# Fitting a helical minibinder to a Bacillota cyclase

This site on a cyclase from Bacillota mixes aromatic and aliphatic side chains with exposed loop backbone and charged groups. A binder has to cover the greasy surface without stranding polar atoms away from water. Here an 87-residue minibinder approaches it with its first and fifth helices.

Target sequence: MYRRLSYTLNVRDHAFPGAPTMRIEPFESMQKGDRLNTYNVTLFNHFGTHMDGPNHFNGQGRQLYELELSTFIFEKPLLVDIPKGRGELVEPEELMRFDEAIRAADLLLVRSGSSAMRASDNRAYSEEGPAISARAAELIVERYQNLKAVGMDWISLSSPLHLEDGIRAHQIMLGKTGAEPVLIIEDIDLSGLDPDTLETVFALPLFIEGIDSAPVTILAKIRD

Starting binder: SNEDEAQYLKFFIYAALYMLGRFAEGPDGSEEAQQLVARFESLFEAKDYEELLKVIKENENTKFMKRHKNFADALKKLVRDLVEVLR

Backbone model:
């Protein structure tokens, strides 16, 4: 069985504070007498469910289209529950509770429970989200050599309430400090996903030459 | 490179300015606070980062900036780091 973990993009959702979102402009419209429906879509590449590539925080880092396709196929996904409130940081000690499992994983999905707030108060979701701390990012890149990516069910690796820590966390995860990059997948729908049934994850970004990051479609293969 | 650092510093400066703008329009805000944040935003858009840093420092002890000290301090540090990187 398959489940989509990426949110449907829409113009009403908030982005990370201050960032652009999305515009949809009809180009041709059958409602207005044209023979077909076409649209121009202007989309900030960090809006909605998206993947941050190495180039995002490292000008010498590769862009997503340059990475091997196998990078985006996760045969050993792990979902962990780490409940977090507004502005709270995931710290190394909380990851260490799952240490053996994370060492075996090629994708770590962290579920804070923020998806409920995404629905009920989308602005607060965008402005007051939790984060993975820089200290936790250090642990991730140093200890978990099999991880290709980390994903979360909140707006960004960084919290708007801890901006300096978030910069350092991004730098660490995306290879600016010299470690092998661990990709970041933000704004994922992890609601109701059973950790014990998760077999394979495909996180397939738009492959656009010249940009650092892209919107991503995420498909989970669930064991029957 | 210095261009890479400048780029992500600007991204987070923009986030800090956005949040201060939200606070300036909120219950603890004022027309004075809104004008101050608008001045920060104008200097940032004009890429006048040294003047931006100066104006932040000149206003860091105002009631509004002290009430939001964590954001004000973060903004100051980010702008200082941006100025240093662009030298």

All structures and binding outcomes here are computed predictions, not measurements. Each round makes two mutations in the reference, the best binder so far, so neither mutation is judged in isolation.

## The middle of helix 1 and its surroundings

Round 1 combines F11->W and F71->I. Binder F11 rests against target F16 and F44, while F71, on helix 5, meets target L161. Predicted binding is essentially unchanged, and the start remains the reference. W11 keeps only F44 and I71 still reaches L161, so the larger ring at position 11 appears to add no useful packing.

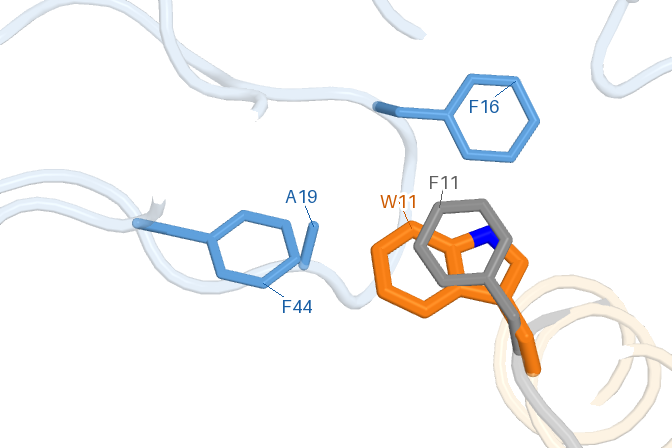
F11->W beside target F16, A19 and F44, with the old side chain gray, the new one orange and target residues blue. Only one of the repeated predictions is pictured each time, with dashes for its possible hydrogen bonds; the discussion ignores those that don't recur across predictions.

Round 2 makes F12->L and Y18->W. F12 nestles among target F16, F57, S158, L163 and I167, and Y18 lies on target P17 and G18. The variant underperforms badly in silico. It has no reliable bound structure, so contacts cannot show which mutation is responsible.

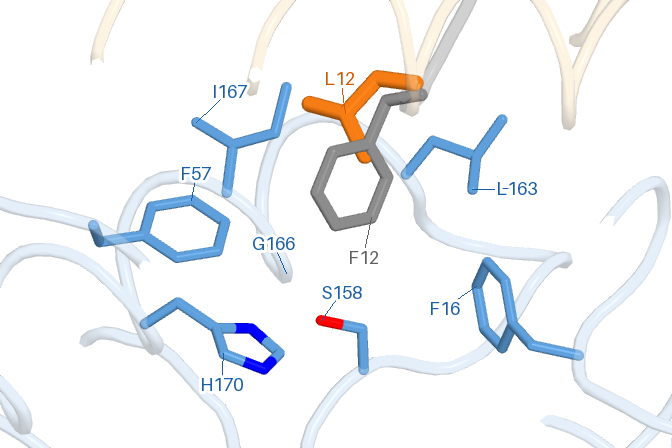
F12->L laid onto the reference pose, among target F16, F57, S158, L163 and I167.

Round 3 pairs A15->V with L78->Q. A15 sits against target F16 and L163, whereas L78 only grazes target I167. Predicted binding is reduced, and the binder's placement becomes uncertain. Branched valine may crowd a space that fits a methyl group, though the polar glutamine could also contribute.

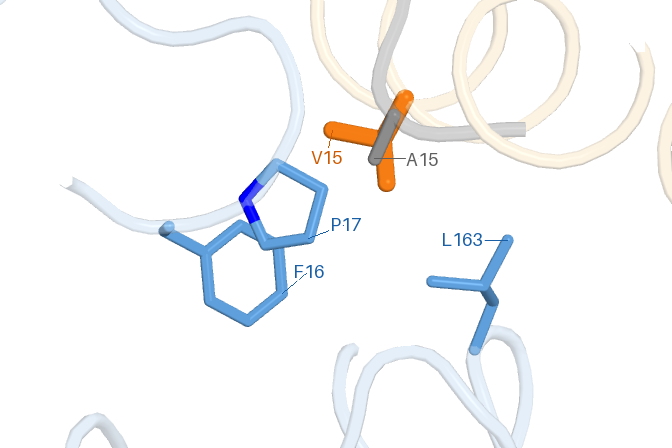
A15->V near target F16, P17 and L163.

In round 4, L9->F and A16->K replace residues that brush target I167 and L163, respectively. The predicted effect is strongly negative. No dependable complex emerges, but a lysine charge beside the target's leucine is a plausible cost.

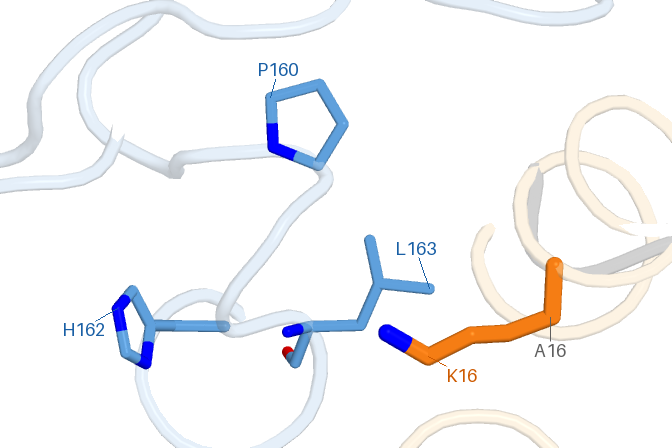
A16->K superimposed on the reference pose, with target P160, H162 and L163.

Round 5 introduces F12->G and F71->L, replacing the ring beside target S158 and L163 and the ring against target L161. The pair is computed to be roughly neutral. G12 and L71 hardly reach the target, while binder Y8 trades target I167 and Q171 for hydrogen bonds to the backbone of target F57 and N58. These bonds may offset the lost packing.

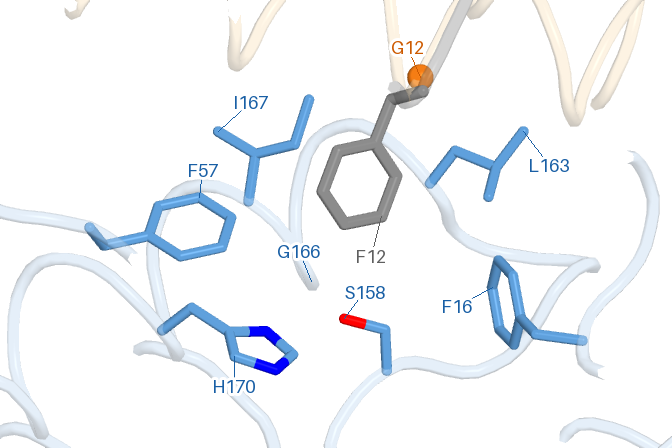
F12->G amid target F16, F57, S158, L163 and I167.

## Along the face of helix 1

Round 6 tests Y8->I and F11->L. Y8 touches target F57, I167 and Q171, hydrogen-bonding to the last, and F11 meets target F16 and F44. Predicted binding stays about the same. I8 keeps only F57, L11 has no lasting partner, and binder F12 gains target G166 but loses F16. The contacts do not explain why these losses are tolerated.

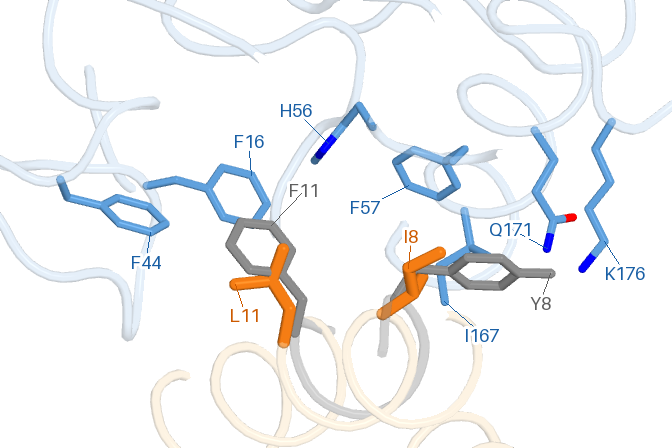
Y8->I and F11->L with target F16, F44, F57, I167 and Q171.

Round 7 makes Y18->R and M19->W. Both original residues lean on target P17, with Y18 also covering target G18 and M19 reaching target E127. Predicted binding is sharply reduced. The binder cannot be placed with confidence, so crowding by tryptophan and repulsion between arginine and target R123 remain conjectures.

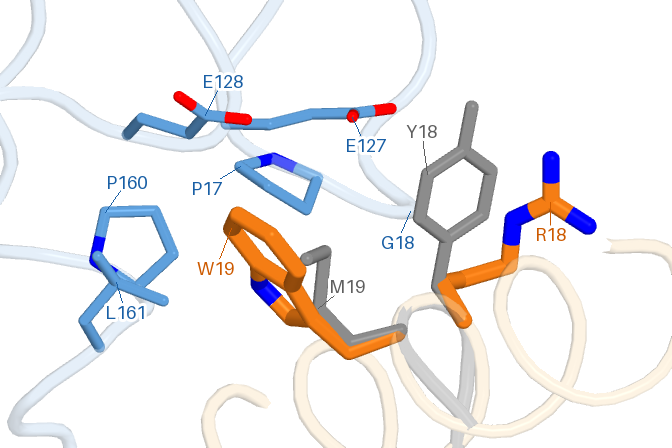
Y18->R and M19->W overlaid on the reference pose, near target P17, G18, E127 and P160.

Round 8 brings Y8->W and F11->D, at the residues facing target F57, I167 and Q171 and target F16 and F44, respectively. This pair is computed to be highly unfavorable and yields no trustworthy pose. Aspartate would probably lose water without gaining a polar partner between the target's rings, and tryptophan may also fit poorly.

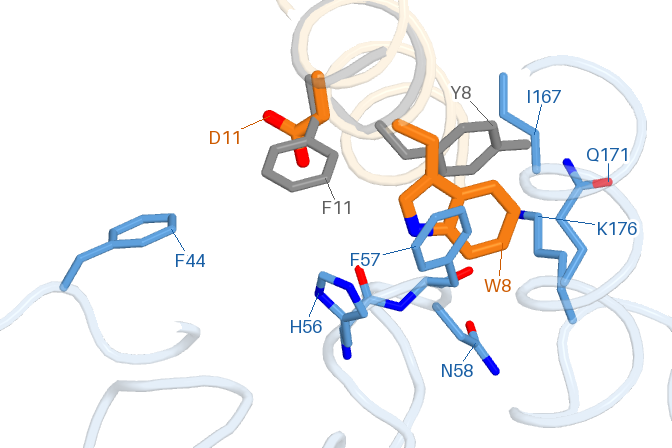
Y8->W and F11->D laid onto the reference pose, beside target F44, F57, I167 and Q171.

Round 9 joins S1->D to A15->L. S1 skims target K176, and A15 contacts target F16 and L163. The variant underperforms in silico, with no well-defined binding geometry. As with valine, limited room at position 15 is a reasonable inference.

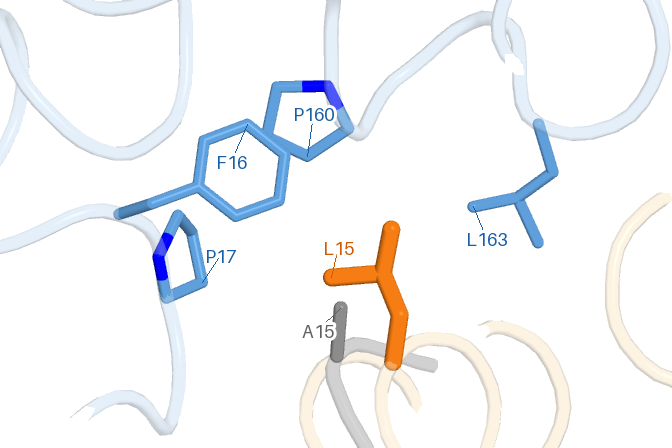
A15->L next to target F16, P17, P160 and L163.

## Where both helices meet the target

Round 10 tries L9->Y and A74->M, where the original residues lightly touch target I167 and E164, respectively. The predicted effect is negligible, so the start is still the reference. Y9 now presses on I167 and M74 on target L163, but binder F11 loses target F44. These changes may cancel.

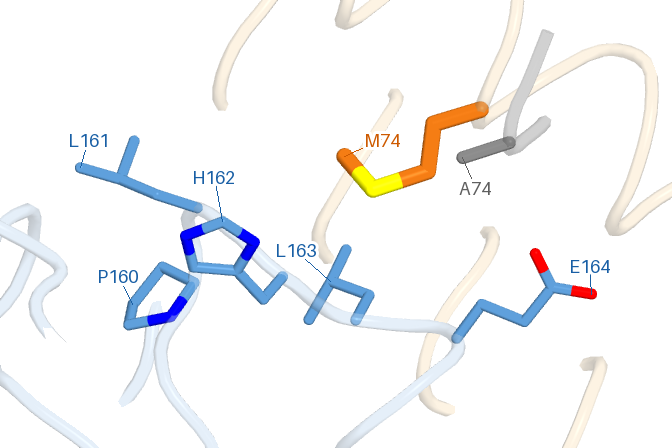
A74->M alongside target L161, L163 and E164.

Round 11 combines F12->Y and K77->N. F12 occupies the largely hydrophobic patch containing target S158, and K77 lies against target E164. Predicted binding is greatly improved, and both mutations enter the new reference. Y12 hydrogen-bonds to S158 while staying against target L163 and I167, and N77 hydrogen-bonds to E164. Tyrosine likely suits the patch by offering a ring to its carbon surface and a hydroxyl to its serine, although either new bond could account for the gain.

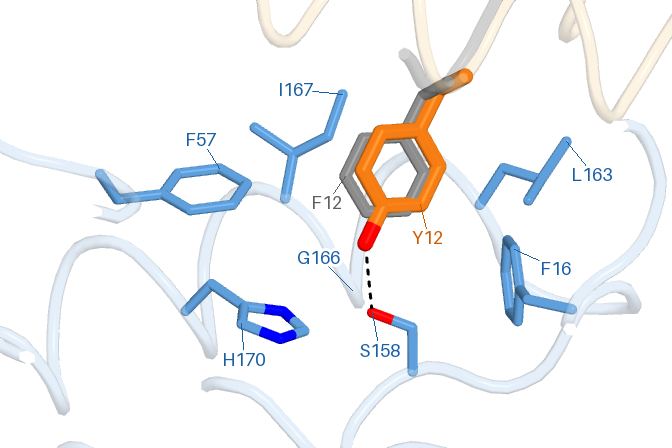
F12->Y surrounded by target F16, F57, S158, L163 and I167.

## The target's proline and glycine loop

Round 12 makes L9->Q and Y18->R. L9 is marginally in contact with target I167. In this reference, Y18 covers target P17 and G18 and also hydrogen-bonds to target R123. The predicted effect is negative. Q9 finds no stable contact, and R18 stays on the loop but loses the hydrogen bond. Arginine cannot accept a bond from R123 as tyrosine can, and their like charges may add a penalty.

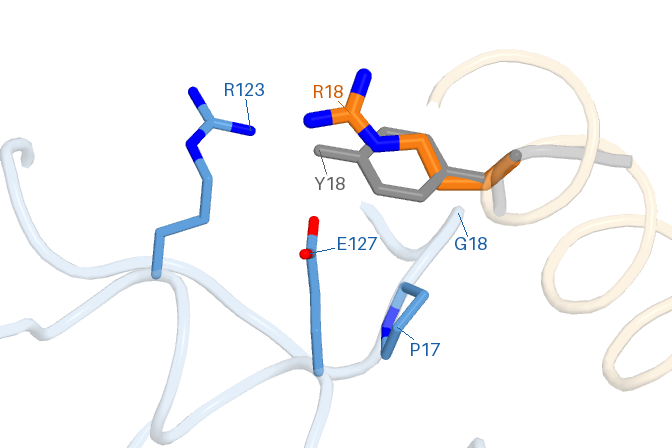
Y18->R near target P17, G18, R123 and E127.

Round 13 pairs A15->Q, at the methyl facing target F16 and L163, with Y18->S, at the ring spanning target P17, G18 and R123. The variant falls far behind the reference in silico and has no credible pose. Glutamine may be too large for its space, and serine too short to cover the loop.

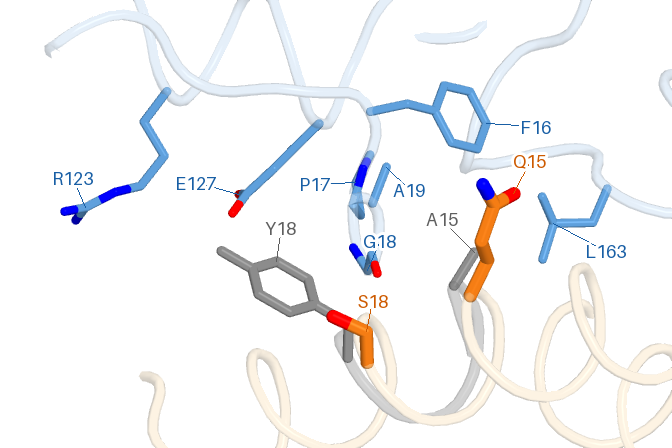
A15->Q and Y18->S with target F16, P17, G18, R123 and L163.

## Helix 5 and the early turns of helix 1

Round 14 applies Y8->I and L78->M. Y8 contacts target F57 and I167 and hydrogen-bonds to target Q171, while L78 just reaches target E164 and I167. The variant outperforms the reference in silico and replaces it. I8 retains F57 and I167, and M78 settles against target L163, though binder F11 loses target A19. Flexible methionine may extend the hydrophobic contact. Y8->I also appears in the neutral round 6, but the different partner and background prevent assigning credit.

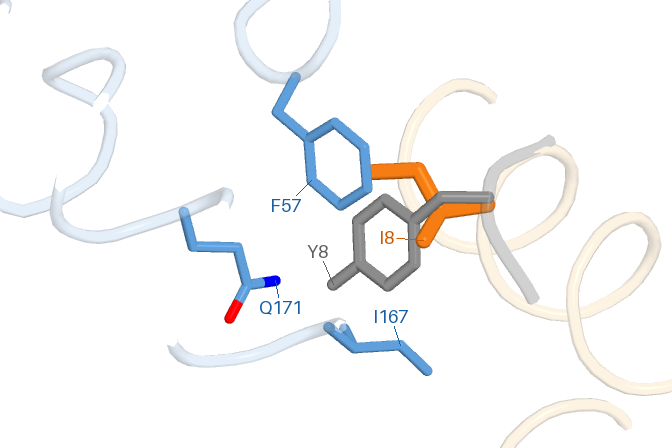
Y8->I beside target F57, I167 and Q171.

Round 15 tests D4->E and F71->V. D4 hydrogen-bonds to the backbone of target G59, and F71 rests on target P160 and L161. The pair is computed to be favorable and is carried forward. E4 keeps the backbone bond and adds a salt bridge to target K176, plausibly through its extra methylene of reach. V71 makes only faint contact, while binder M19 gains P160 and binder F11 gains target A19 and F44, so a shift in seating may also help.

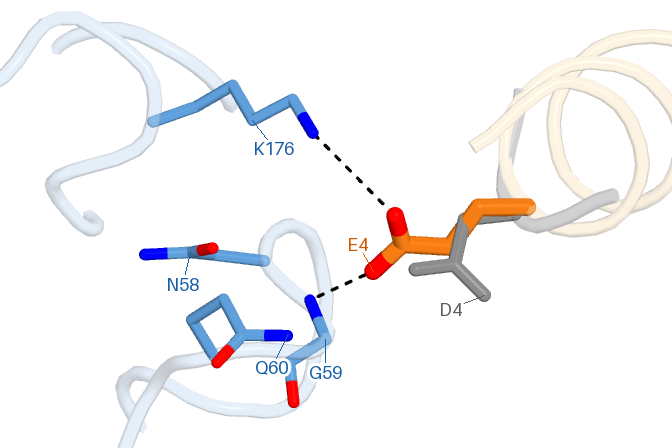
D4->E near target N58, G59, Q60 and K176.

Round 16 makes E4->L and Y12->D. E4 links target G59 and K176, and Y12 bonds to target S158 amid F57, L163 and I167. Predicted binding is reduced, and the reference stands. L4 touches only target N58, D12 keeps only I167, and binder Y18 loses its bond to target R123. Lost polar pairings and a charge in a greasy patch are both likely costs.

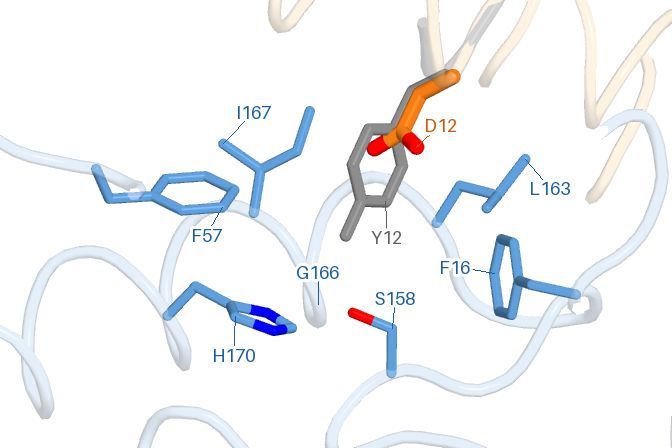
Y12->D among target F57, S158, L163 and I167.

## The interface as a whole

The best design is the round 15 variant, carrying D4->E, Y8->I, F12->Y, F71->V, K77->N and L78->M. Its predicted binding is far better than that of the start, and its interface is modelled with confidence.

Final binder: SNEEEAQILKFYIYAALYMLGRFAEGPDGSEEAQQLVARFESLFEAKDYEELLKVIKENENTKFMKRHKNVADALKNMVRDLVEVLR

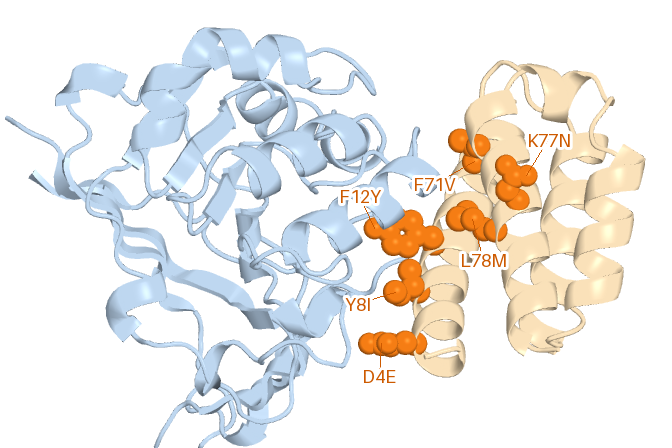
The whole final complex, with the target pale blue, the binder pale orange and side chains that differ from the start as orange spheres.

The predictions favor a hydrophobic face on helix 1 with well-placed polar partners. At its center, Y12 covers target F57, L163 and I167 and bonds to target S158, flanked by nonpolar residues at binder positions 8 and 11 and a small alanine at 15. Toward one end, E4 reaches target G59 and K176. Toward the other, Y18 and M19 cover target P17, Y18 bonds to target R123, and R22 pairs with target E127. On helix 5, the favored design offers N77 to target E164 and M78 to target L163, with no apparent need for a ring at 71.

With the caution that every mutation is tested in a pair, the predictions argue against enlarging binder position 15, replacing Y18, removing the acid at 4, or placing charges at 11, 12 or 16.